Q: What are the two sequences?

A: The target is a co-chaperone DjlA N-terminal domain-containing protein from Synechococcales: MDSLTAFAAVGFAAVSWDSHFTKAGTRAFRHALDYREPFCRMADGEMIALLDELLELRRSVGAHQMMLEAAKCLTKAQCMTAYAMASELMRSDGPFEPEERRFLDHLAVTLEISKFEAQRIDTVFEIFHASLTLSSTLEATPSVLV

The starting design is a 77-residue minibinder: SLEDEYRLRIEVLELAGFIKEKHREAAIALLKEAPNMTPEEVLKLGKELAAEFGGGKPYKQALHAFNAVYQYAKRLQ

The predicted pose of the binder on its target:
């Protein structure tokens, strides 16, 4: 596969890691491509062909093998970018759960990204996606004035 | 099954924003017929199906979905 297909394969695997698609995850994946050269210049027919190719690959070899094949077609810099995209995508569909952590740990190994590099990327997205909901580590305090 | 395959492909296009939920069943029906049709016939049937959703904006929205099915169907040939 070429490097563009390989990059998109990482994102596709990320949003389909649990064997089904969600509206939020798929929208996030489309957005990540739509704002990135050269994907932002793809005609609808070309995008549809890419999505079909990725679906067929996912179904024939599974997400893990799909990412392994993609890694062979990416430079180190492209692997870093692909990991960053996947790190953000895993936060697109609700709370970040232990299964999503395990997926990203596996992806980092597959893309040959060090723990240090992966942690730096993940920290940025943890900060960016932090909840603005106020929470208490204790029950409501009696001293809170109305 | 072949029915499940067509549904999955249309679901991916719907989630990617090419197809609206209200057009899903018509899009599946069109894709199922496509292997027995020429590309010109698929486009013609897509326009006929789109017209059943109304004129103006409803027509254009439905046609956009069925053109995505046409693009998919071309890959199967």
């Amino acid at each position: 596969m070429d490097s563009l297909t390989a990059f998109a394969a990482v994102g596709f695997a990320a949003v389909s890691w649990d064997s089904h698609f969600t509206k939020a995850g798929t929208r996030a994946f489309r957005h990540a491509l739509d704002y990135r050269e050269p994907f932002c210049r793809m005609a609808d027919g070309e995008m549809i062909a890419l999505l079909d190719e990725l679906l067929e690959l996912r179904r024939s070899v599974g997400a893990h093998q799909m990412m392994l094949e993609a890694a062979k077609c990416l430079t180190k810099a492209q692997c870093m970018t692909a990991y960053a995209m996947a790190s953000e995508l895993m936060r697109s569909d609700g709370p970040f759960e232990p299964e999503e952590r395990r997926f990203l740990d596996h992806l980092a190994v597959t893309l040959e990204i060090s723990k240090f590099e992966a942690q730096r990327i993940d920290t940025v997205f943890e900060i960016f996606h932090a909840s603005l909901t106020l929470s208490s580590t204790l029950e409501a305090t009696p001293s809170v004035l109305v | 099954s072949l029915e499940d395959e067509y549904r999955l492909r249309i679901e991916v296009l719907e989630l990617a924003g090419f197809i609206k939920e209200k057009h899903r069943e018509a899009a599946i029906a069109l894709l199922k017929e496509a292997p027995n049709m020429t590309p010109e016939e698929v486009l013609k049937l897509g326009k006929e199906l789109a017209a059943e959703f109304g004129g103006g904006k409803p027509y254009k929205q439905a046609l956009h979905a069925f053109n995505a099915v046409y693009q998919y169907a071309k890959r199967l040939q």

Q: What is the site like?

A: On the target, a hydrophobic patch of Phe21, Met47, Ile48 and Leu55 is bordered by charged residues, including Arg30, Asp44, Asp52, Glu56 and Arg59. The binder meets it with helix 1, the following loop and helix 4. All structures and outcomes here are computed predictions, plausible but untested by experiment. Each variant is compared with the reference, the best design up to that point.

Q: What does Glu5→Trp do in the binder's helix 1?

A: Predicted affinity rises sharply, and this variant becomes the reference. Glu5 forms a salt bridge with target Arg59 but lies near the like-charged Glu56. Trp5 packs against both and against Leu55, so relief of repulsion and added packing may each help. The pose also shifts, and binder Gly17 gains a backbone hydrogen bond to target Arg30.

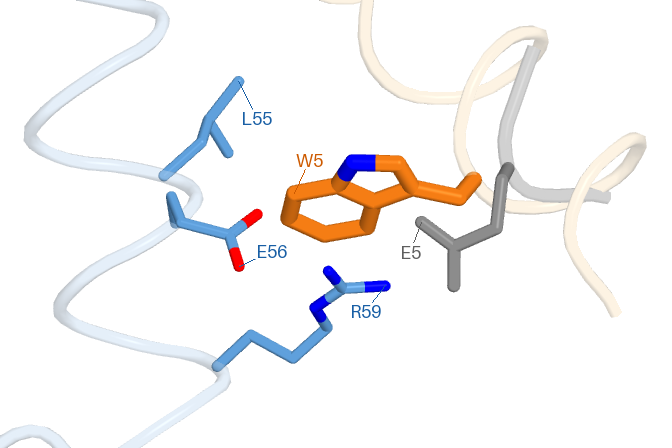
Glu5→Trp beside Leu55, Glu56 and Arg59, with the old side chain gray, the new one orange and target residues blue. Each close-up shows one of several predicted models, with close polar atoms joined by dashes; only those that persist from model to model count as bonds in the text.

Q: And Tyr70→Glu, in helix 4?

A: It is a far poorer predicted binder, with no reliable placement on the target. Tyr70 has no stable target contact, so the interface offers no explanation.

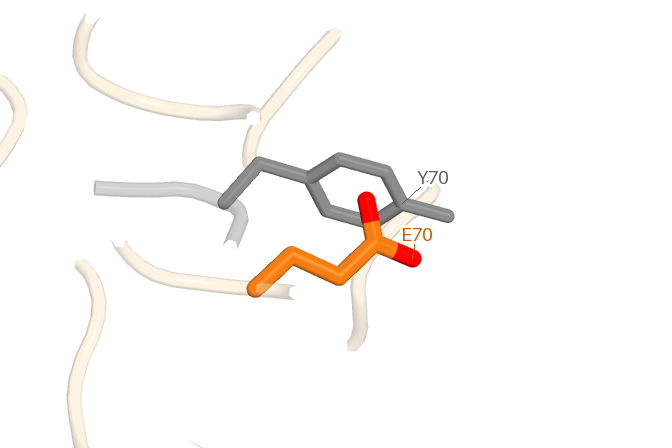
Tyr70→Glu laid onto the reference pose, with no target residue near enough to draw.

Q: What about His64→Phe with Tyr70→Glu, both in helix 4?

A: Predicted affinity falls steeply. His64 rests against target Ile48 in the reference, while the variant has no dependable pose. Glu70 does that alone, so this says little about Phe64.

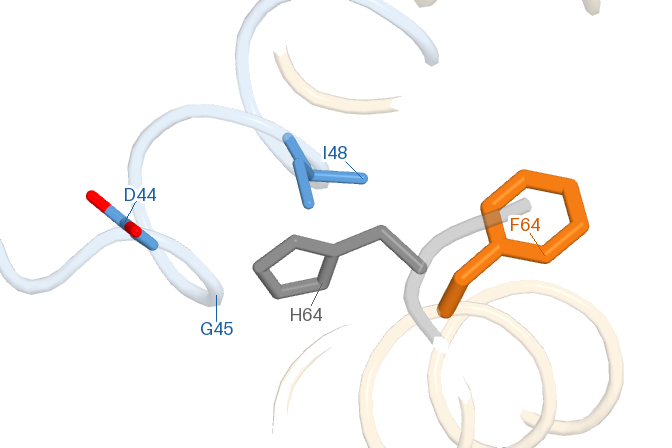
His64→Phe near target Asp44, Gly45 and Ile48.

Q: How do Leu15→Tyr in helix 1 and Phe18→Asp in the loop fare?

A: The pair is expected to be a much weaker binder, and its position is uncertain. Leu15 normally contacts target Phe21, Thr22, Lys23 and Thr26, while Phe18 lies against Arg30, Asp44, Met47 and Ile48. Aspartate would put a charge beside hydrophobic residues and the acidic Asp44, but either substitution could be responsible.

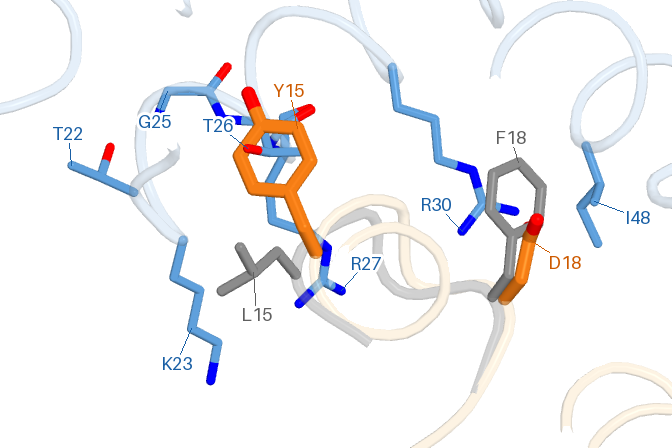
Leu15→Tyr and Phe18→Asp laid onto the reference pose, near target Lys23, Thr26, Arg30 and Ile48.

Q: And Phe18→Trp with Gln71→Tyr in helix 4?

A: This is a much poorer predicted binder, lacking a credible pose. Gln71 only grazes target Asp52, whereas Phe18 is closely surrounded. Two larger side chains may crowd the interface, though their effects cannot be separated.

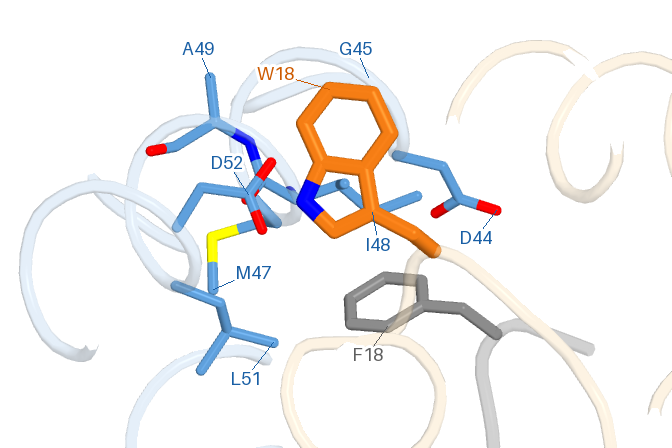
Phe18→Trp laid onto the reference pose, near target Asp44, Met47, Ile48 and Leu51.

Q: What about Leu49→Lys in helix 3 with His64→Phe?

A: Predicted affinity rises, and both substitutions join Trp5 in the reference. Where His64 touches only target Ile48, Phe64 also reaches Asp44 and Gly45, suggesting that a nonpolar ring covers this surface better. Neither leucine nor lysine at 49 keeps a target contact, but the gain still belongs to the pair.

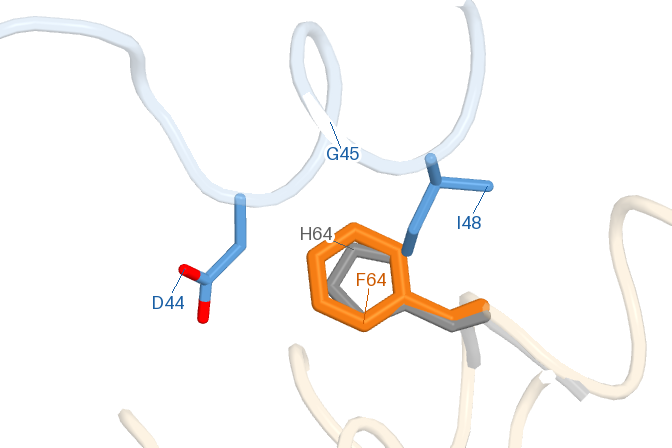
His64→Phe beside target Asp44, Gly45 and Ile48.

Q: What does Leu15→Trp do?

A: The variant is expected to be a far weaker binder. Trp15 still lies against target Phe21, Lys23 and Thr26 and adds Thr22, but loses leucine's contact with Val144 and its backbone hydrogen bond to Arg27. The bond from binder Gly17 to Arg30 goes too. The bulky ring may push this stretch of backbone out of position.

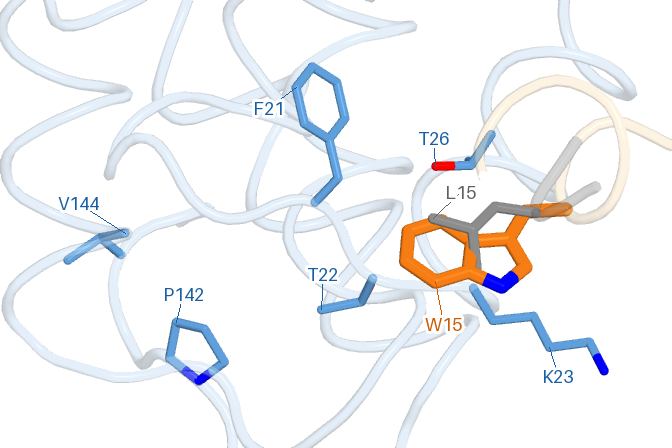
Leu15→Trp among target Phe21, Thr22, Lys23, Thr26 and Val144.

Q: And Leu15→Pro?

A: Predicted affinity drops sharply, and no convincing pose emerges. Proline lacks leucine's reach toward target Phe21 and has no amide hydrogen for helical bonding, so it probably harms both the packing and the end of helix 1.

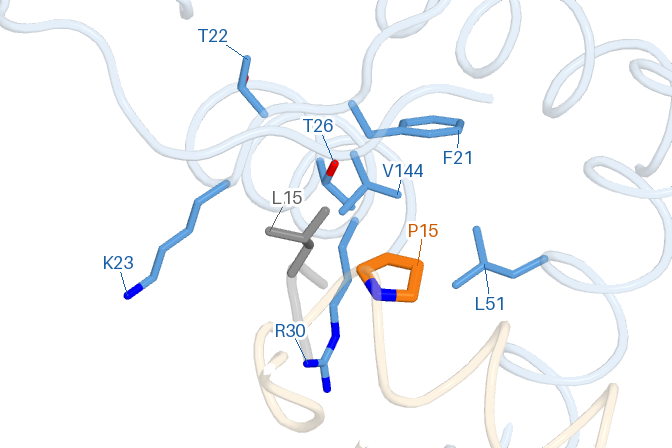
Leu15→Pro laid onto the reference pose, near target Phe21, Lys23, Thr26 and Arg30.

Q: How does Ala16→Tyr in helix 1 fare with Phe18→Trp?

A: It is a poorer predicted binder. Tyr16 packs against target Thr26 and Leu51, keeping alanine's backbone hydrogen bond to Arg30 but not the one to Arg27. Trp18 retains phenylalanine's partners, adds Leu51 and hydrogen-bonds to Asp44. Binder Val12, however, loses target Leu55, so fitting both rings may disturb the neighboring packing.

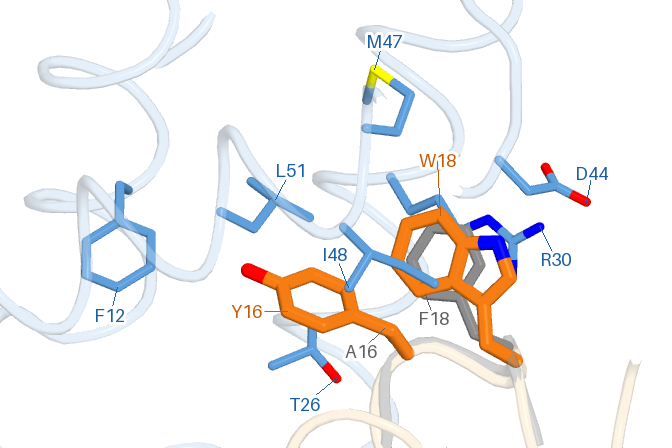
Ala16→Tyr and Phe18→Trp near target Thr26, Arg30, Asp44, Met47, Ile48 and Leu51.

Q: What about Gln71→His?

A: Predicted affinity falls. His71 packs against target Gly45 and Ile48, where glutamine only brushes Asp52, and binder Leu8 and Tyr72 gain contacts too. But Gly17 loses its bond to target Arg30, Arg9 its packing against Asp52, and Phe64 its contact with Asp44. The exchange seems to cost more than it returns.

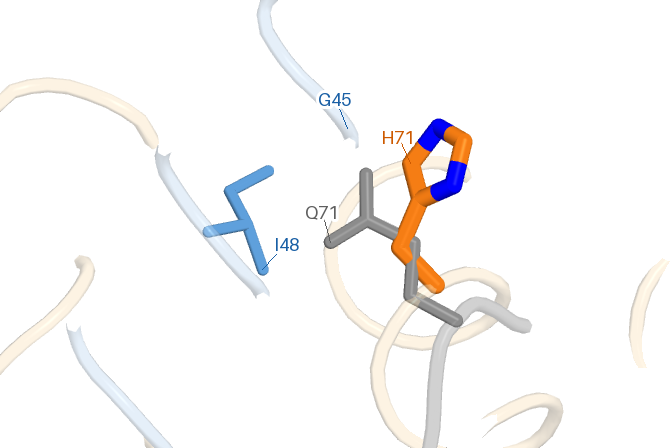
Gln71→His near target Gly45 and Ile48, with the old binder laid onto the new pose.

Q: And Leu13→Phe, in helix 1?

A: It is expected to be a much weaker binder, with no trustworthy pose. Leu13 sits against target Ile48, and a rigid ring may fit that space less well.

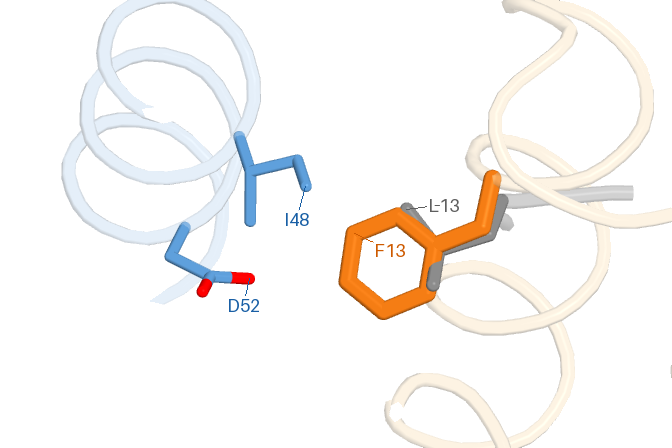
Leu13→Phe near target Ile48 and Asp52.

Q: What does Trp5→Gln do?

A: The variant is a better predicted binder and becomes the reference, retaining Lys49 and Phe64. Gln5 touches only target Arg59, giving up Leu55 and Glu56, while binder Leu8 gains Phe21 and Leu55, and Arg9 gains Leu55. A slimmer residue may let helix 1 settle closer. Since glutamine surpasses tryptophan, the earlier gain probably owes more to removing the negative charge than to adding a ring.

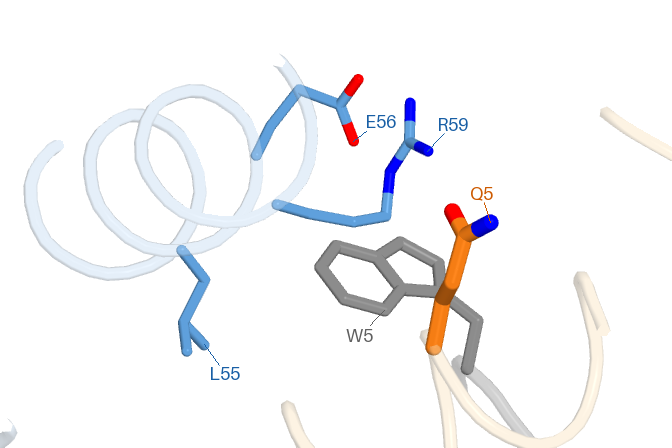
Trp5→Gln beside target Leu55, Glu56 and Arg59.

Q: What about Gln5→Glu with Gly17→Tyr in the loop?

A: Predicted affinity falls a long way, and the pose becomes unreliable. Glu5 would restore the negative charge near target Glu56, and Tyr17 replaces a glycine whose backbone bonds to Arg30. Either could contribute.

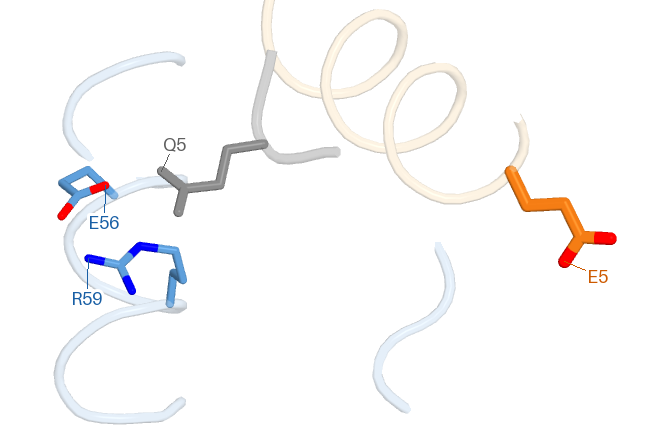
Gln5→Glu laid onto the reference pose, near target Glu56 and Arg59.

Q: And Arg9→Lys, in helix 1?

A: It is a far poorer predicted binder. Lys9 keeps the salt bridge to target Asp52 and adds one to Glu56, but loses arginine's packing against Asp52 and Leu55. Binder Arg75 also pairs with Asp52, while Gln5 loses Arg59 and Leu15 loses Thr22 and its bond to Arg27. Arginine's length and flat guanidinium group appear to matter beyond its charge.

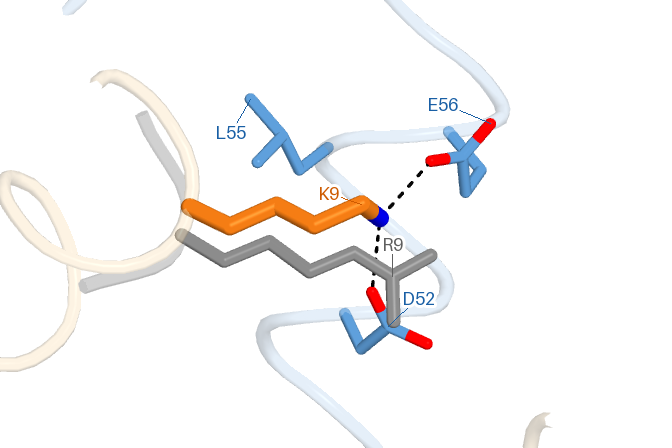
Arg9→Lys beside target Asp52, Leu55 and Glu56.

Q: How does Leu13→Phe fare now that the reference carries Gln5?

A: Predicted affinity again drops steeply. Phe13 keeps leucine's contact with target Ile48 and adds Leu51, and binder Val12 and Phe64 also gain contacts. These changes do not explain the decline, though the ring may be a strained fit.

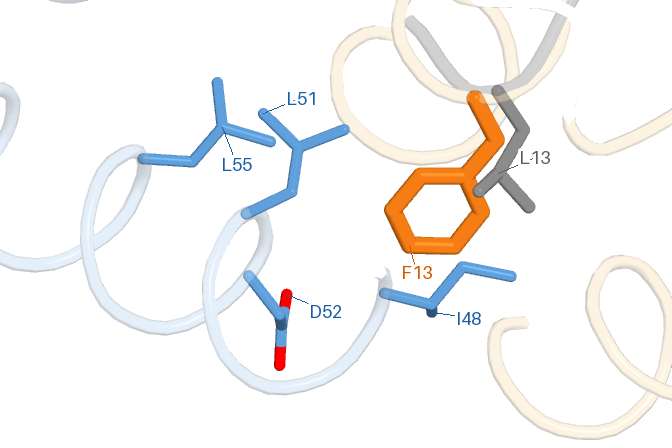
Leu13→Phe near target Ile48, Leu51, Asp52 and Leu55.

Q: What about Gly17→Leu?

A: It is expected to be a far weaker binder, without a well-defined pose. Glycine can adopt backbone angles that other residues resist, and the loop may need them to hydrogen-bond to target Arg30. That would also fit the result with Tyr17.

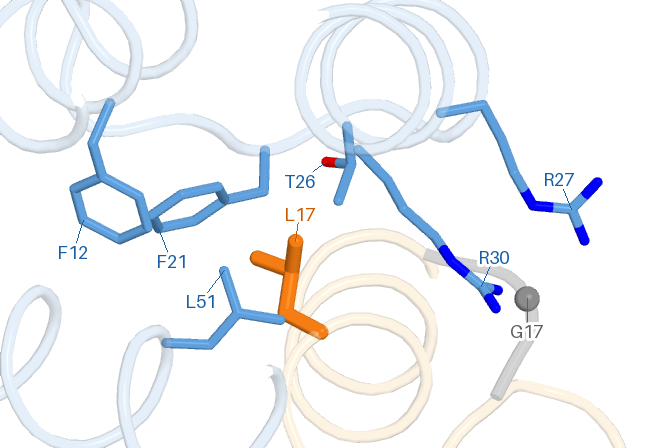
Gly17→Leu laid onto the reference pose, near target Thr26, Arg27 and Arg30.

Q: And Leu13→Phe with Phe64→Leu?

A: This is a much poorer predicted binder. Phe13 extends from target Ile48 to Leu51 and Asp52, while Leu64 keeps Ile48 but loses Asp44. Phe13 is already costly alone, so the effect of Leu64 remains unclear.

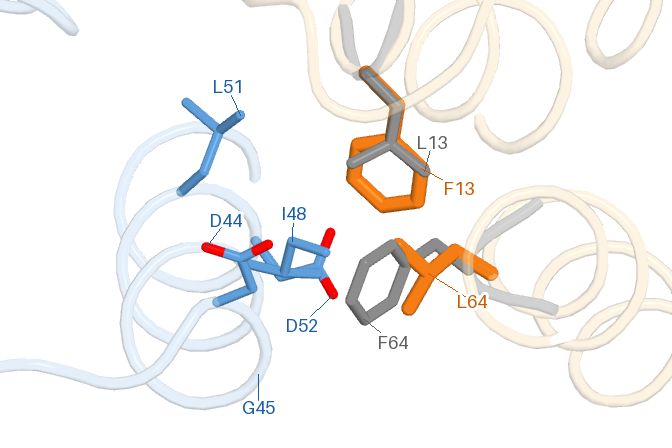
Leu13→Phe and Phe64→Leu near target Asp44, Ile48, Leu51 and Asp52.

Q: What does Ala16→Tyr do by itself?

A: Predicted affinity falls sharply. Tyr16 keeps the backbone bond to target Arg30 and adds packing against Thr26, Phe29, Arg30 and Leu51. Meanwhile binder Leu15 loses Thr22, and Leu8 trades Phe21 for Val144 and Val146 in the target's tail. As with the earlier Tyr16 variant, the ring seems to unsettle the packing of helix 1.

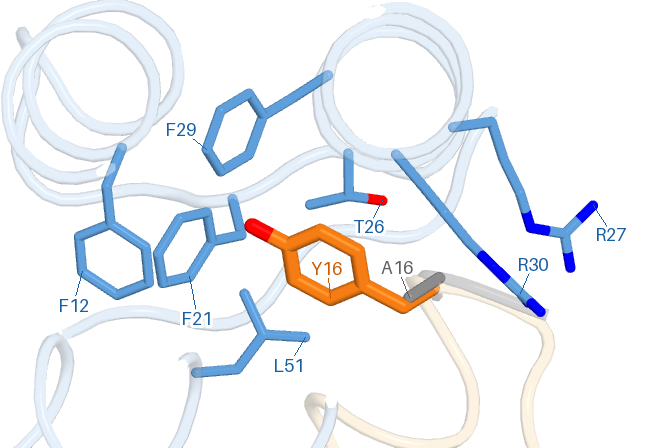
Ala16→Tyr among target Thr26, Phe29, Arg30 and Leu51.

Q: Which design is best overall?

A: The one carrying Glu5→Gln, Leu49→Lys and His64→Phe, a far better predicted binder than the start, with a confidently modelled interface: SLEDQYRLRIEVLELAGFIKEKHREAAIALLKEAPNMTPEEVLKLGKEKAAEFGGGKPYKQALFAFNAVYQYAKRLQ

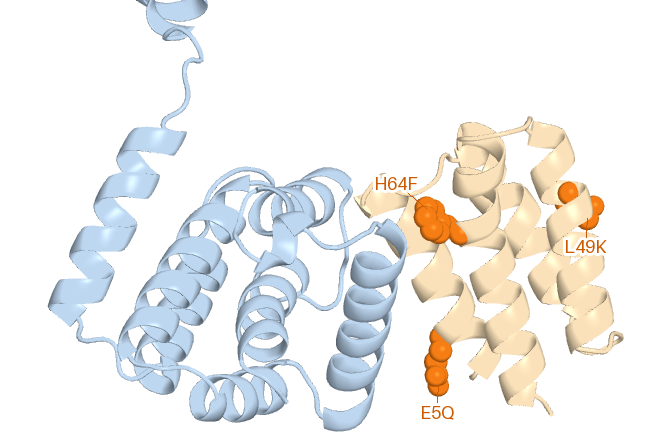
The whole final complex, with the target pale blue, the binder pale orange and side chains that differ from the start as orange spheres.

Q: What does this target want from a binder?

A: The predictions favor modest hydrophobic side chains along helix 1: binder Leu8 and Val12 against target Phe21 and Leu55, Leu13 against Ile48, and Leu15 against Phe21, Thr22, Lys23 and Thr26. Small Ala16 and Gly17 offer their backbone to target Arg30, and Phe18 covers Met47, Ile48 and Leu51. Near the charged rim, they favor arginine at 9 for target Asp52 and neutral glutamine at 5 beside Arg59. Phe64 over target Asp44 and Ile48 is favored too, though its gain appears only together with Lys49.

They disfavor larger rings at binder positions 13, 15 and 16, proline at 15, bulky replacements for Gly17, lysine at 9, histidine at 71, and glutamate at 5 or 70. Extra contacts often accompany lower predicted affinity here, so preserving the fit of helix 1 and its loop appears to matter more than touching more of the target.